Designing a minibinder against halocyanin

The target is halocyanin, from Halobacteria.

Target sequence: MERRQLLKTTGLLTTGGVIGLAGCSSAEDNGSNRTNTREPNTVLMITEGGEYYFDPIGLFVEPGETVTFEIRGGRHSATAYTEEATSASVTRIPVGADSFNSGTLNAQGATFEHTFETAGTYDYFCIPHKTIGMVGRIVVGEPGGPAQGSMPPDGSVPESQTIVNQGSVSYEDFTG

Starting binder sequence: SLEKVFLDFEDKFGYAYKNKELGKYYYDKYKKYYDYYKKQKLSKKEEEYLNDIKFMLEDLEEKQ

Predicted complex (target, then binder):
């Protein structure tokens, strides 16, 4: 069996076991709007048409994976809902998880990376645009923690399980 | 402090963004704070707050 295949073994580490053929093909095609995302595990921060948003607004990753937040237009931050954030009265990341805050980035193509270790649901916002609804959600491994079953105070995000089931939820699909 | 100015503006920003008269009122108010603090020597953290105030003011200007 030389099914080495078409599987680009792209960062997938499978030791020796036989991998079902189908798993690999789904890693690559599909999703109708997945092609709007530059790279896997990348969240774009966007100003467009009077709107300010994260795209995808919901993203699934496994523990240990790194997400890149990238300015596609405008001035934005990726800032976790924790007491370390300026407004500080709401925590919406898993207990014991590391917080993150990119600060406000303002150059097109500027990036910030965060590696997610603790499983659960992480809500985050853009500092300058929080009170007008620029929020997002990342689920790491499985839903969990104070955010999983509810919405951020500043706006709506996809349900945690929807994010798990779909891998990512684009802003366009979410808002509709 | 500059942190308190930022938090106050953040609290009002949604109202200012949605209503043109409130937008003008809060723009003028926080522009005065911005102009005052940009003349001061600031810590790194304070510069971050001032920069965010600047961006929020620019967003209000563009909305109008």
């Amino acid at each position: 069996m030389e099914r080495r295949q078409l599987l680009k073994t792209t960062g997938l580490l499978t030791t020796g076991g036989v991998i079902g053929l189908a798993g690999c093909s789904s890693a690559e095609d599909n999703g109708s709007n997945r092609t709007n995302t530059r790279e896997p595990n990348t969240v774009l921060m966007i100003t467009e048409g009077g709107e300010y948003y994260f795209d995808p607004i919901g993203l699934f990753v496994e523990p240990g994976e790194t997400v890149t937040f990238e300015i596609r237009g405008g001035r934005h931050s990726a800032t976790a809902y924790t007491e370390e954030a300026t407004s500080a009265s709401v925590t919406r990341i898993p207990v014991g998880a590391d917080s993150f805050n990119s600060g406000t980035l303002n150059a097109q193509g500027a990036t910030f990376e965060h590696t997610f270790e603790t499983a659960g649901t992480y809500d985050y916002f853009c500092i300058p645009h929080k009170t007008i609804g620029m929020v997002g959600r990342i689920v790491v491994g499985e839903p969990g923690g104070p955010a999983q079953g509810s919405m951020p105070p500043d706006g709506s995000v996809p349900e945690s399980q929807t994010i798990v089931n779909q891998g990512s939820v684009s802003y366009e699909d979410f808002t509709g | 402090s500059l942190e308190k100015v930022f938090l106050d503006f953040e609290d009002k920003f949604g109202y200012a963004y949605k209503n043109k008269e409130l937008g003008k009122y809060y723009y003028d108010k926080y522009k005065k704070y911005y102009d005052y603090y940009k003349k001061q020597k600031l810590s790194k953290k304070e510069e971050e707050y001032l920069n965010d105030i600047k961006f929020m003011l620019e967003d209000l200007e563009e909305k109008q």

Every structure and outcome here is a computer prediction, with no laboratory measurement behind it.

1. What happens when the binder's Leu7, in helix 1, is mutated to Ala? Prediction: The variant binds more weakly. Leu7 only grazes the target's Thr86 and Ser87, yet with Ala the model cannot place the binder reliably. Leucine may support the helix or the edge of the interface in a way these light contacts do not reveal.

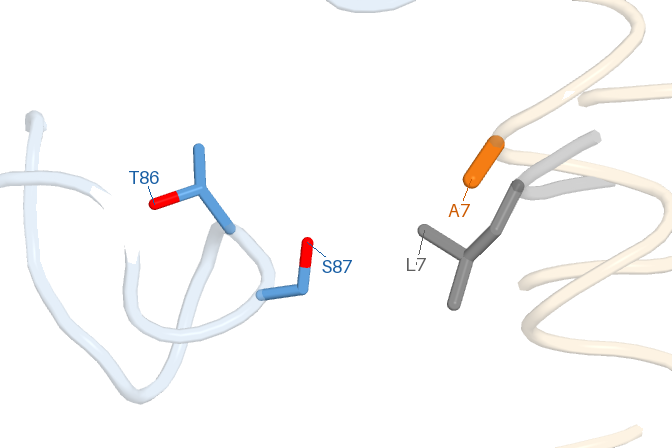
Leu7 to Ala beside the target's Thr86 and Ser87, with the old side chain gray, the new one orange and target residues blue. Dashes in these pictures mark polar contacts in a single prediction; the text goes by what most predictions agree on, which may be fewer bonds.

2. What about Glu10 to Asn together with Lys18 to Tyr, both in helix 1? Prediction: Binding is much tighter, and this variant becomes the baseline. Glu10 hydrogen-bonds to the target's Ser87, rests against Lys130 and Thr131, and forms a salt bridge with Lys130. The shorter, neutral Asn instead hydrogen-bonds to the backbone of Ile127, while its own backbone bonds to Thr131. Lys18 has no lasting target contact, whereas Tyr lays its ring against the target's hydrophobic Ile132. The binder's Glu3 also gains contact with Thr86, and its Phe6 and Leu7 with Ser87. This variant alone cannot divide the credit between the mutations.

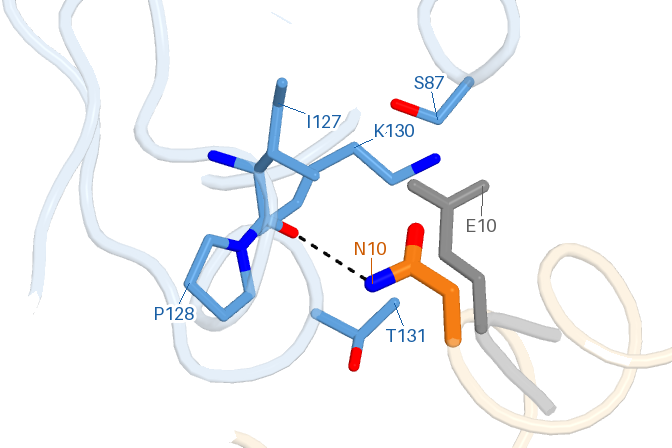
Glu10 to Asn among the target's Ser87, Ile127, Pro128, Lys130 and Thr131.

3. How does Phe13 to Glu, in helix 1, fare? Prediction: It binds far more weakly than the baseline. Phe13 sits against the target's Ile132, and with Glu there is no dependable model of the complex. A charged carboxylate is probably a poor replacement for a ring covering a nonpolar surface.

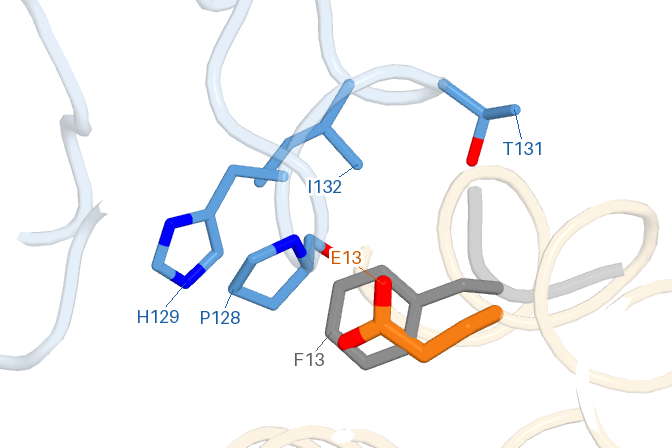
Phe13 to Glu, overlaid on the baseline's pose, near the target's Pro128, His129, Thr131 and Ile132.

4. What follows from pairing Phe6 to Trp with Tyr15 to His in helix 1? Prediction: Binding weakens sharply. Phe6 nestles against the target's Ser87 and Ile127, while Tyr15 has no regular contact with the target. The variant's placement is uncertain. Trp may be too bulky for the site, but His could also disturb the binder itself.

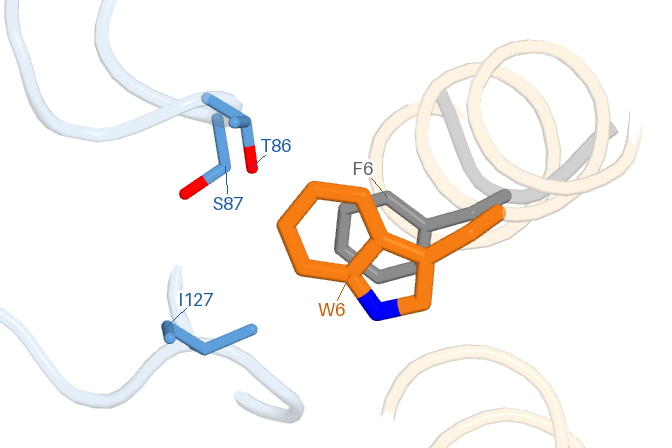
Phe6 to Trp near the target's Thr86, Ser87 and Ile127.

5. What does Tyr49 to Leu do in helix 3? Prediction: The variant binds more weakly. Tyr49 both leans on the target's Thr86 and hydrogen-bonds to it. Leu keeps the touch without the bond, and the binder's Phe6 now reaches Thr86 too. Either the lost hydroxyl or the lost ring could be responsible.

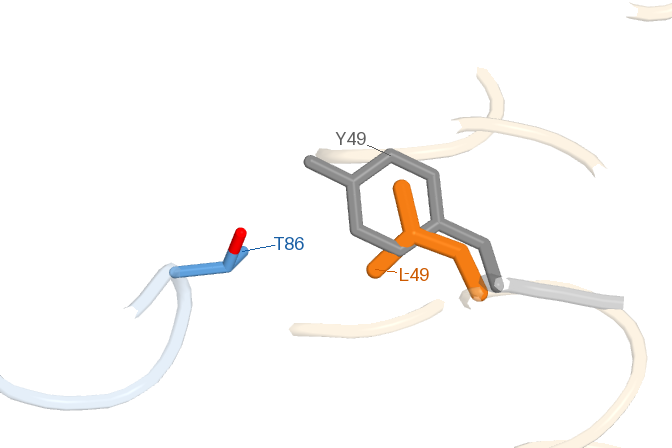
Tyr49 to Leu beside the target's Thr86.

6. How does the binder respond to Phe13 to Ile? Prediction: Binding is much weaker. The baseline's ring covers the target's Ile132, but the Ile variant finds no convincing position on the target. Since Ile is nonpolar and fares poorly as Glu does, this site seems to need the reach or flat shape of Phe as well as its hydrophobicity.

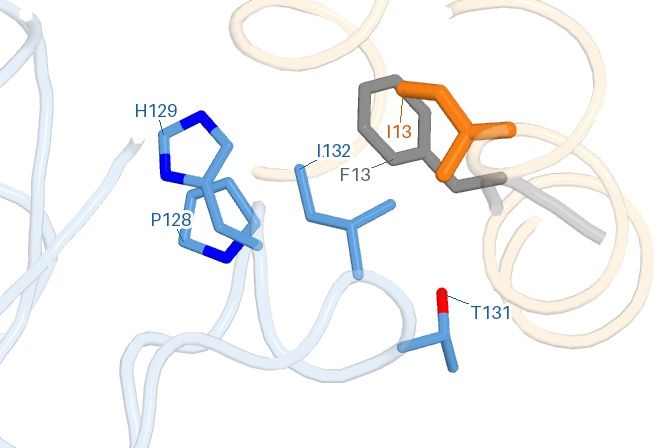
Phe13 to Ile near the target's Pro128, His129, Thr131 and Ile132.

7. What is the effect of Lys63 to Glu, at the end of helix 3? Prediction: This variant binds more weakly. Neither residue makes a persistent contact with the target, so the contacts leave this result unexplained.

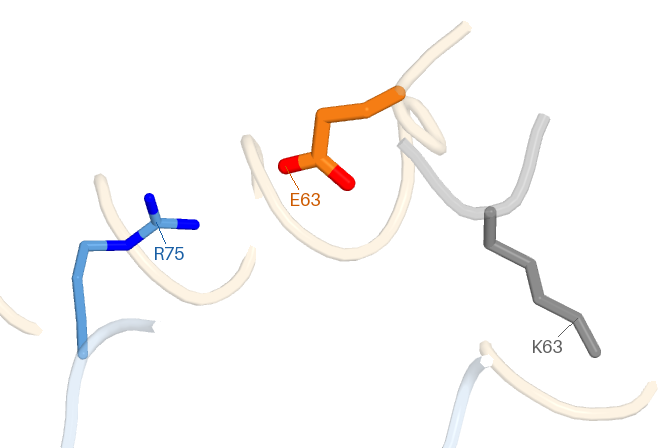
Lys63 to Glu and the target's Arg75, with the baseline binder overlaid on the variant's pose.

8. What comes of Asp11 to Asn in helix 1? Prediction: The variant binds more tightly and takes over as the baseline. Asp11 just brushes the target's Thr131; Asn brushes both Thr131 and Lys130, and the binder's Phe6 picks up Thr86. These small shifts explain little, though a neutral amide may be easier than a carboxylate to shield partly from water.

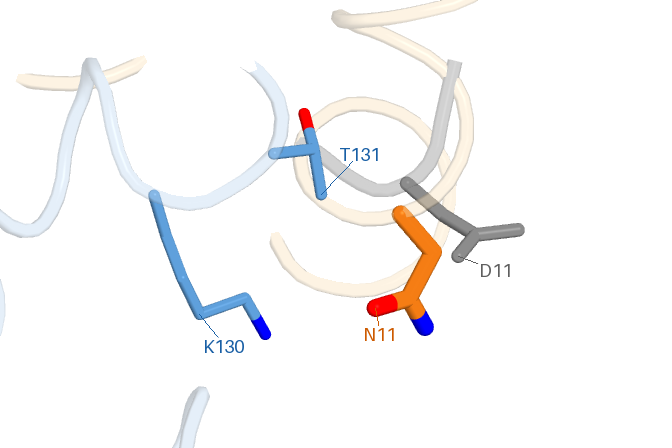
Asp11 to Asn beside the target's Lys130 and Thr131.

9. What if Tyr18 is changed to Ser? Prediction: Binding drops steeply. Tyr18 lies against the target's Ile132, while the small, polar Ser keeps no hold on the target. The binder's Phe6 also loses Thr86. With Asn10 still present, this shows that Tyr18 matters in its own right, probably by covering Ile132.

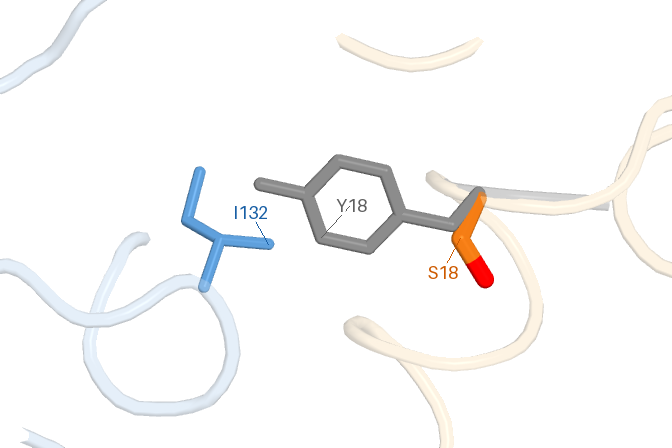
Tyr18 to Ser near the target's Ile132.

10. Where does Asn10 to Leu leave the binder? Prediction: It binds more weakly. Leu presses against the target's Ser87, Lys130 and Thr131 and keeps the bond from its own backbone to Thr131, but its side chain cannot hydrogen-bond to the backbone of Ile127 as Asn does. The binder's Phe6 also slips off Thr86. A well-placed polar bond appears to be worth more here than extra packing.

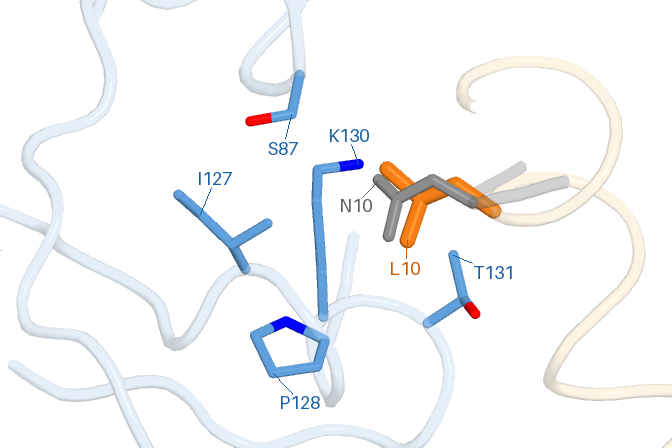
Asn10 to Leu among the target's Ser87, Ile127, Pro128, Lys130 and Thr131.

11. How do Phe55 to Leu and Met56 to Ile act together in helix 3? Prediction: The variant binds far more weakly. Phe55 spans the target's Arg75, Thr104 and Asn106; Leu keeps Arg75 but trades the others for Pro128 and His129. At position 56, Met and Ile both touch Pro128. In helix 1, the binder's Phe6 loses Thr86 and Ser87, and Gly14 loses its backbone hydrogen bond to Thr131. The binder may be sitting differently, though neither mutation can be singled out as the cause.

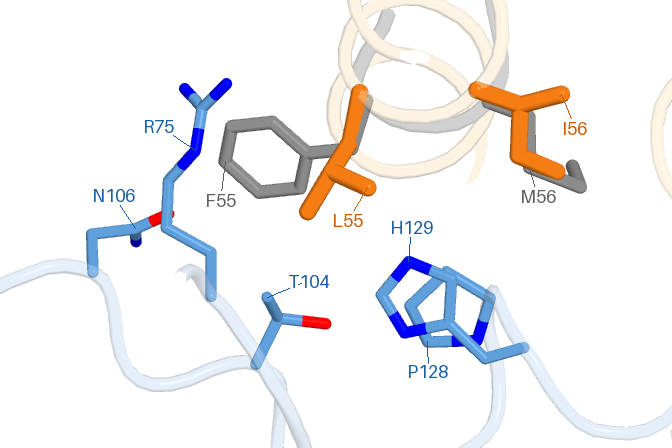
Phe55 to Leu and Met56 to Ile near the target's Arg75, Thr104, Asn106, Pro128 and His129.

12. What does Tyr49 to Leu do now that the baseline carries Asn11? Prediction: Binding is again weaker. Tyr offers the target's Thr86 both packing and a hydrogen bond, whereas Leu hardly reaches it this time. Leu thus falls short in both backgrounds.

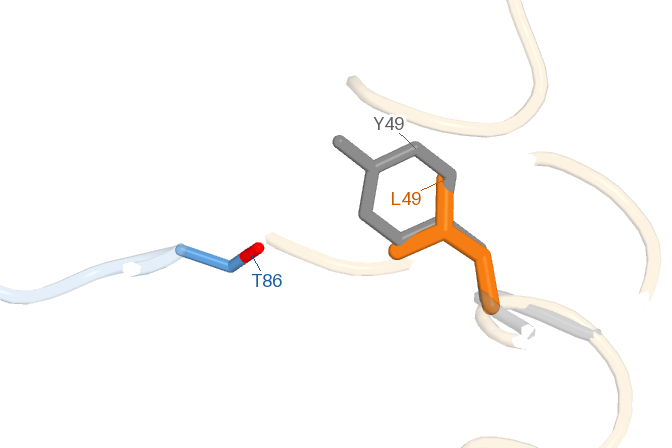
Tyr49 to Leu in the Asn11 background, beside the target's Thr86.

13. What is the outcome of Tyr18 to Val? Prediction: This variant binds much more weakly. Tyr's contact with the target's Ile132 disappears, and Val makes no stable contact in its place. Like Ser, it is probably too short, so being nonpolar is not enough.

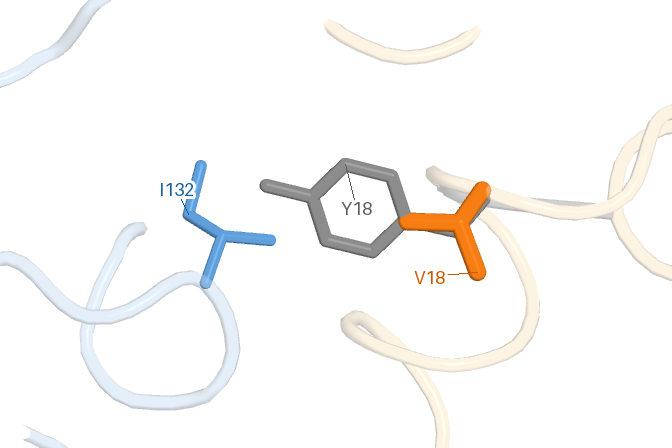
Tyr18 to Val near the target's Ile132.

14. What about Tyr49 to Phe? Prediction: Binding is essentially unchanged, and the baseline keeps Tyr. Phe gives up the hydrogen bond to the target's Thr86 but still rests against it. Set beside the two Leu variants, this suggests that the aromatic ring matters more than the hydroxyl.

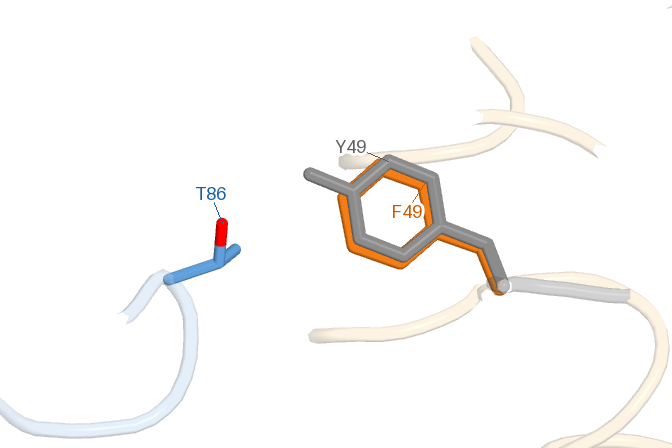
Tyr49 to Phe beside the target's Thr86.

15. How does Phe55 to Ile perform? Prediction: The variant binds more tightly and is the new baseline. Ile retains Phe's contacts with the target's Arg75 and Thr104 and exchanges polar Asn106 for nonpolar Pro128. Its compact, branched shape may fit better between these loops. The earlier Leu55 also reaches Pro128, but it loses Thr104 and comes with a second mutation, so it is not a clean comparison.

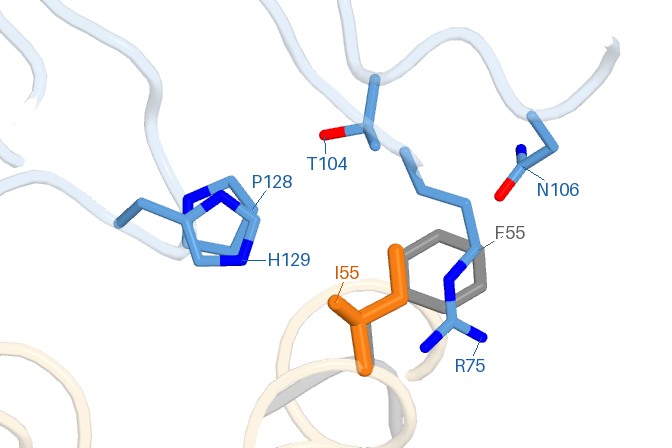
Phe55 to Ile among the target's Arg75, Thr104, Asn106, Pro128 and His129.

16. What happens with Phe6 to Val plus Asn10 to Trp? Prediction: Binding is far weaker. Phe6 touches the target's Ser87 and Ile127, but Val holds on to neither. Trp10 lies against Ile127 and keeps the backbone bond to Thr131, yet loses Asn's hydrogen bond to the Ile127 backbone. The binder's Leu7 also leaves Ser87, and its Asp52 leaves Ile127. New hydrogen bonds, from binder Tyr17 to the backbone of target Gly50 and from binder Asn51 to target Asn106, apparently do not compensate. Either mutation, or both, could drive the loss.

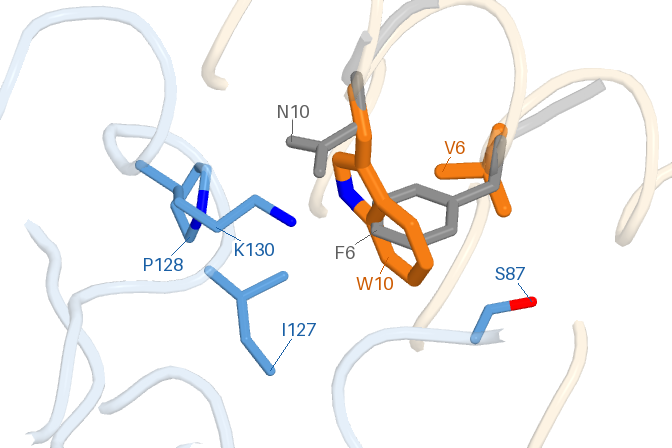
Phe6 to Val and Asn10 to Trp near the target's Ser87, Ile127, Pro128 and Lys130.

The best design overall is variant 15, which carries Glu10 to Asn, Asp11 to Asn, Lys18 to Tyr and Phe55 to Ile. Its interface is modelled with confidence, and it is predicted to bind much more tightly than the starting binder.

Final binder sequence: SLEKVFLDFNNKFGYAYYNKELGKYYYDKYKKYYDYYKKQKLSKKEEEYLNDIKIMLEDLEEKQ

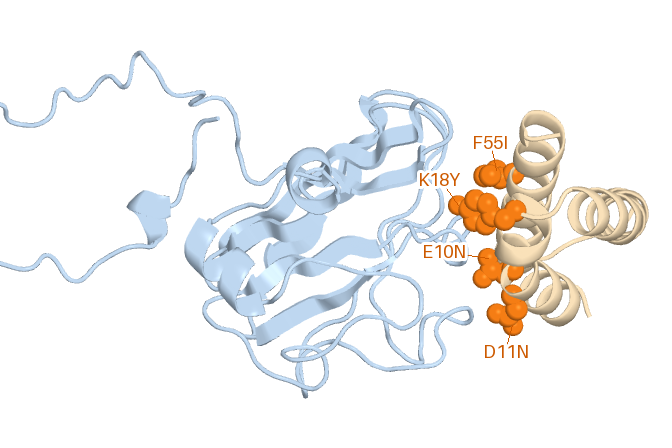
The final complex, with the target pale blue, the binder pale orange and the side chains that differ from the start shown as orange spheres.

So what does halocyanin want from a binder? The predictions favor two helices gripping its loops, especially the stretch from Ile127 to Ile132. In the binder's helix 1, they favor aromatic rings at positions 13 and 18 to cover the target's Ile132, Asn10 to bond to the Ile127 backbone, neutral Asn11, and Leu7 beside Thr86 and Ser87. Phe6 looks worth keeping, although it is only ever mutated as part of a pair.

In helix 3, they favor Tyr or Phe at position 49 against the target's Thr86, and Ile55 between Arg75, Thr104 and Pro128. Other contacts are modelled but never tested alone: binder Tyr17 with target Tyr52 and Ile132, Asp52 with Thr104 and Ile127, Met56 with Pro128, and salt bridges from Glu58 and Asp59 to Arg75.

The predictions argue against smaller, nonaromatic side chains at binder positions 13, 18 and 49, against Ala at 7 and Glu at 63, and against trading the hydrogen bond of Asn10 for hydrophobic bulk.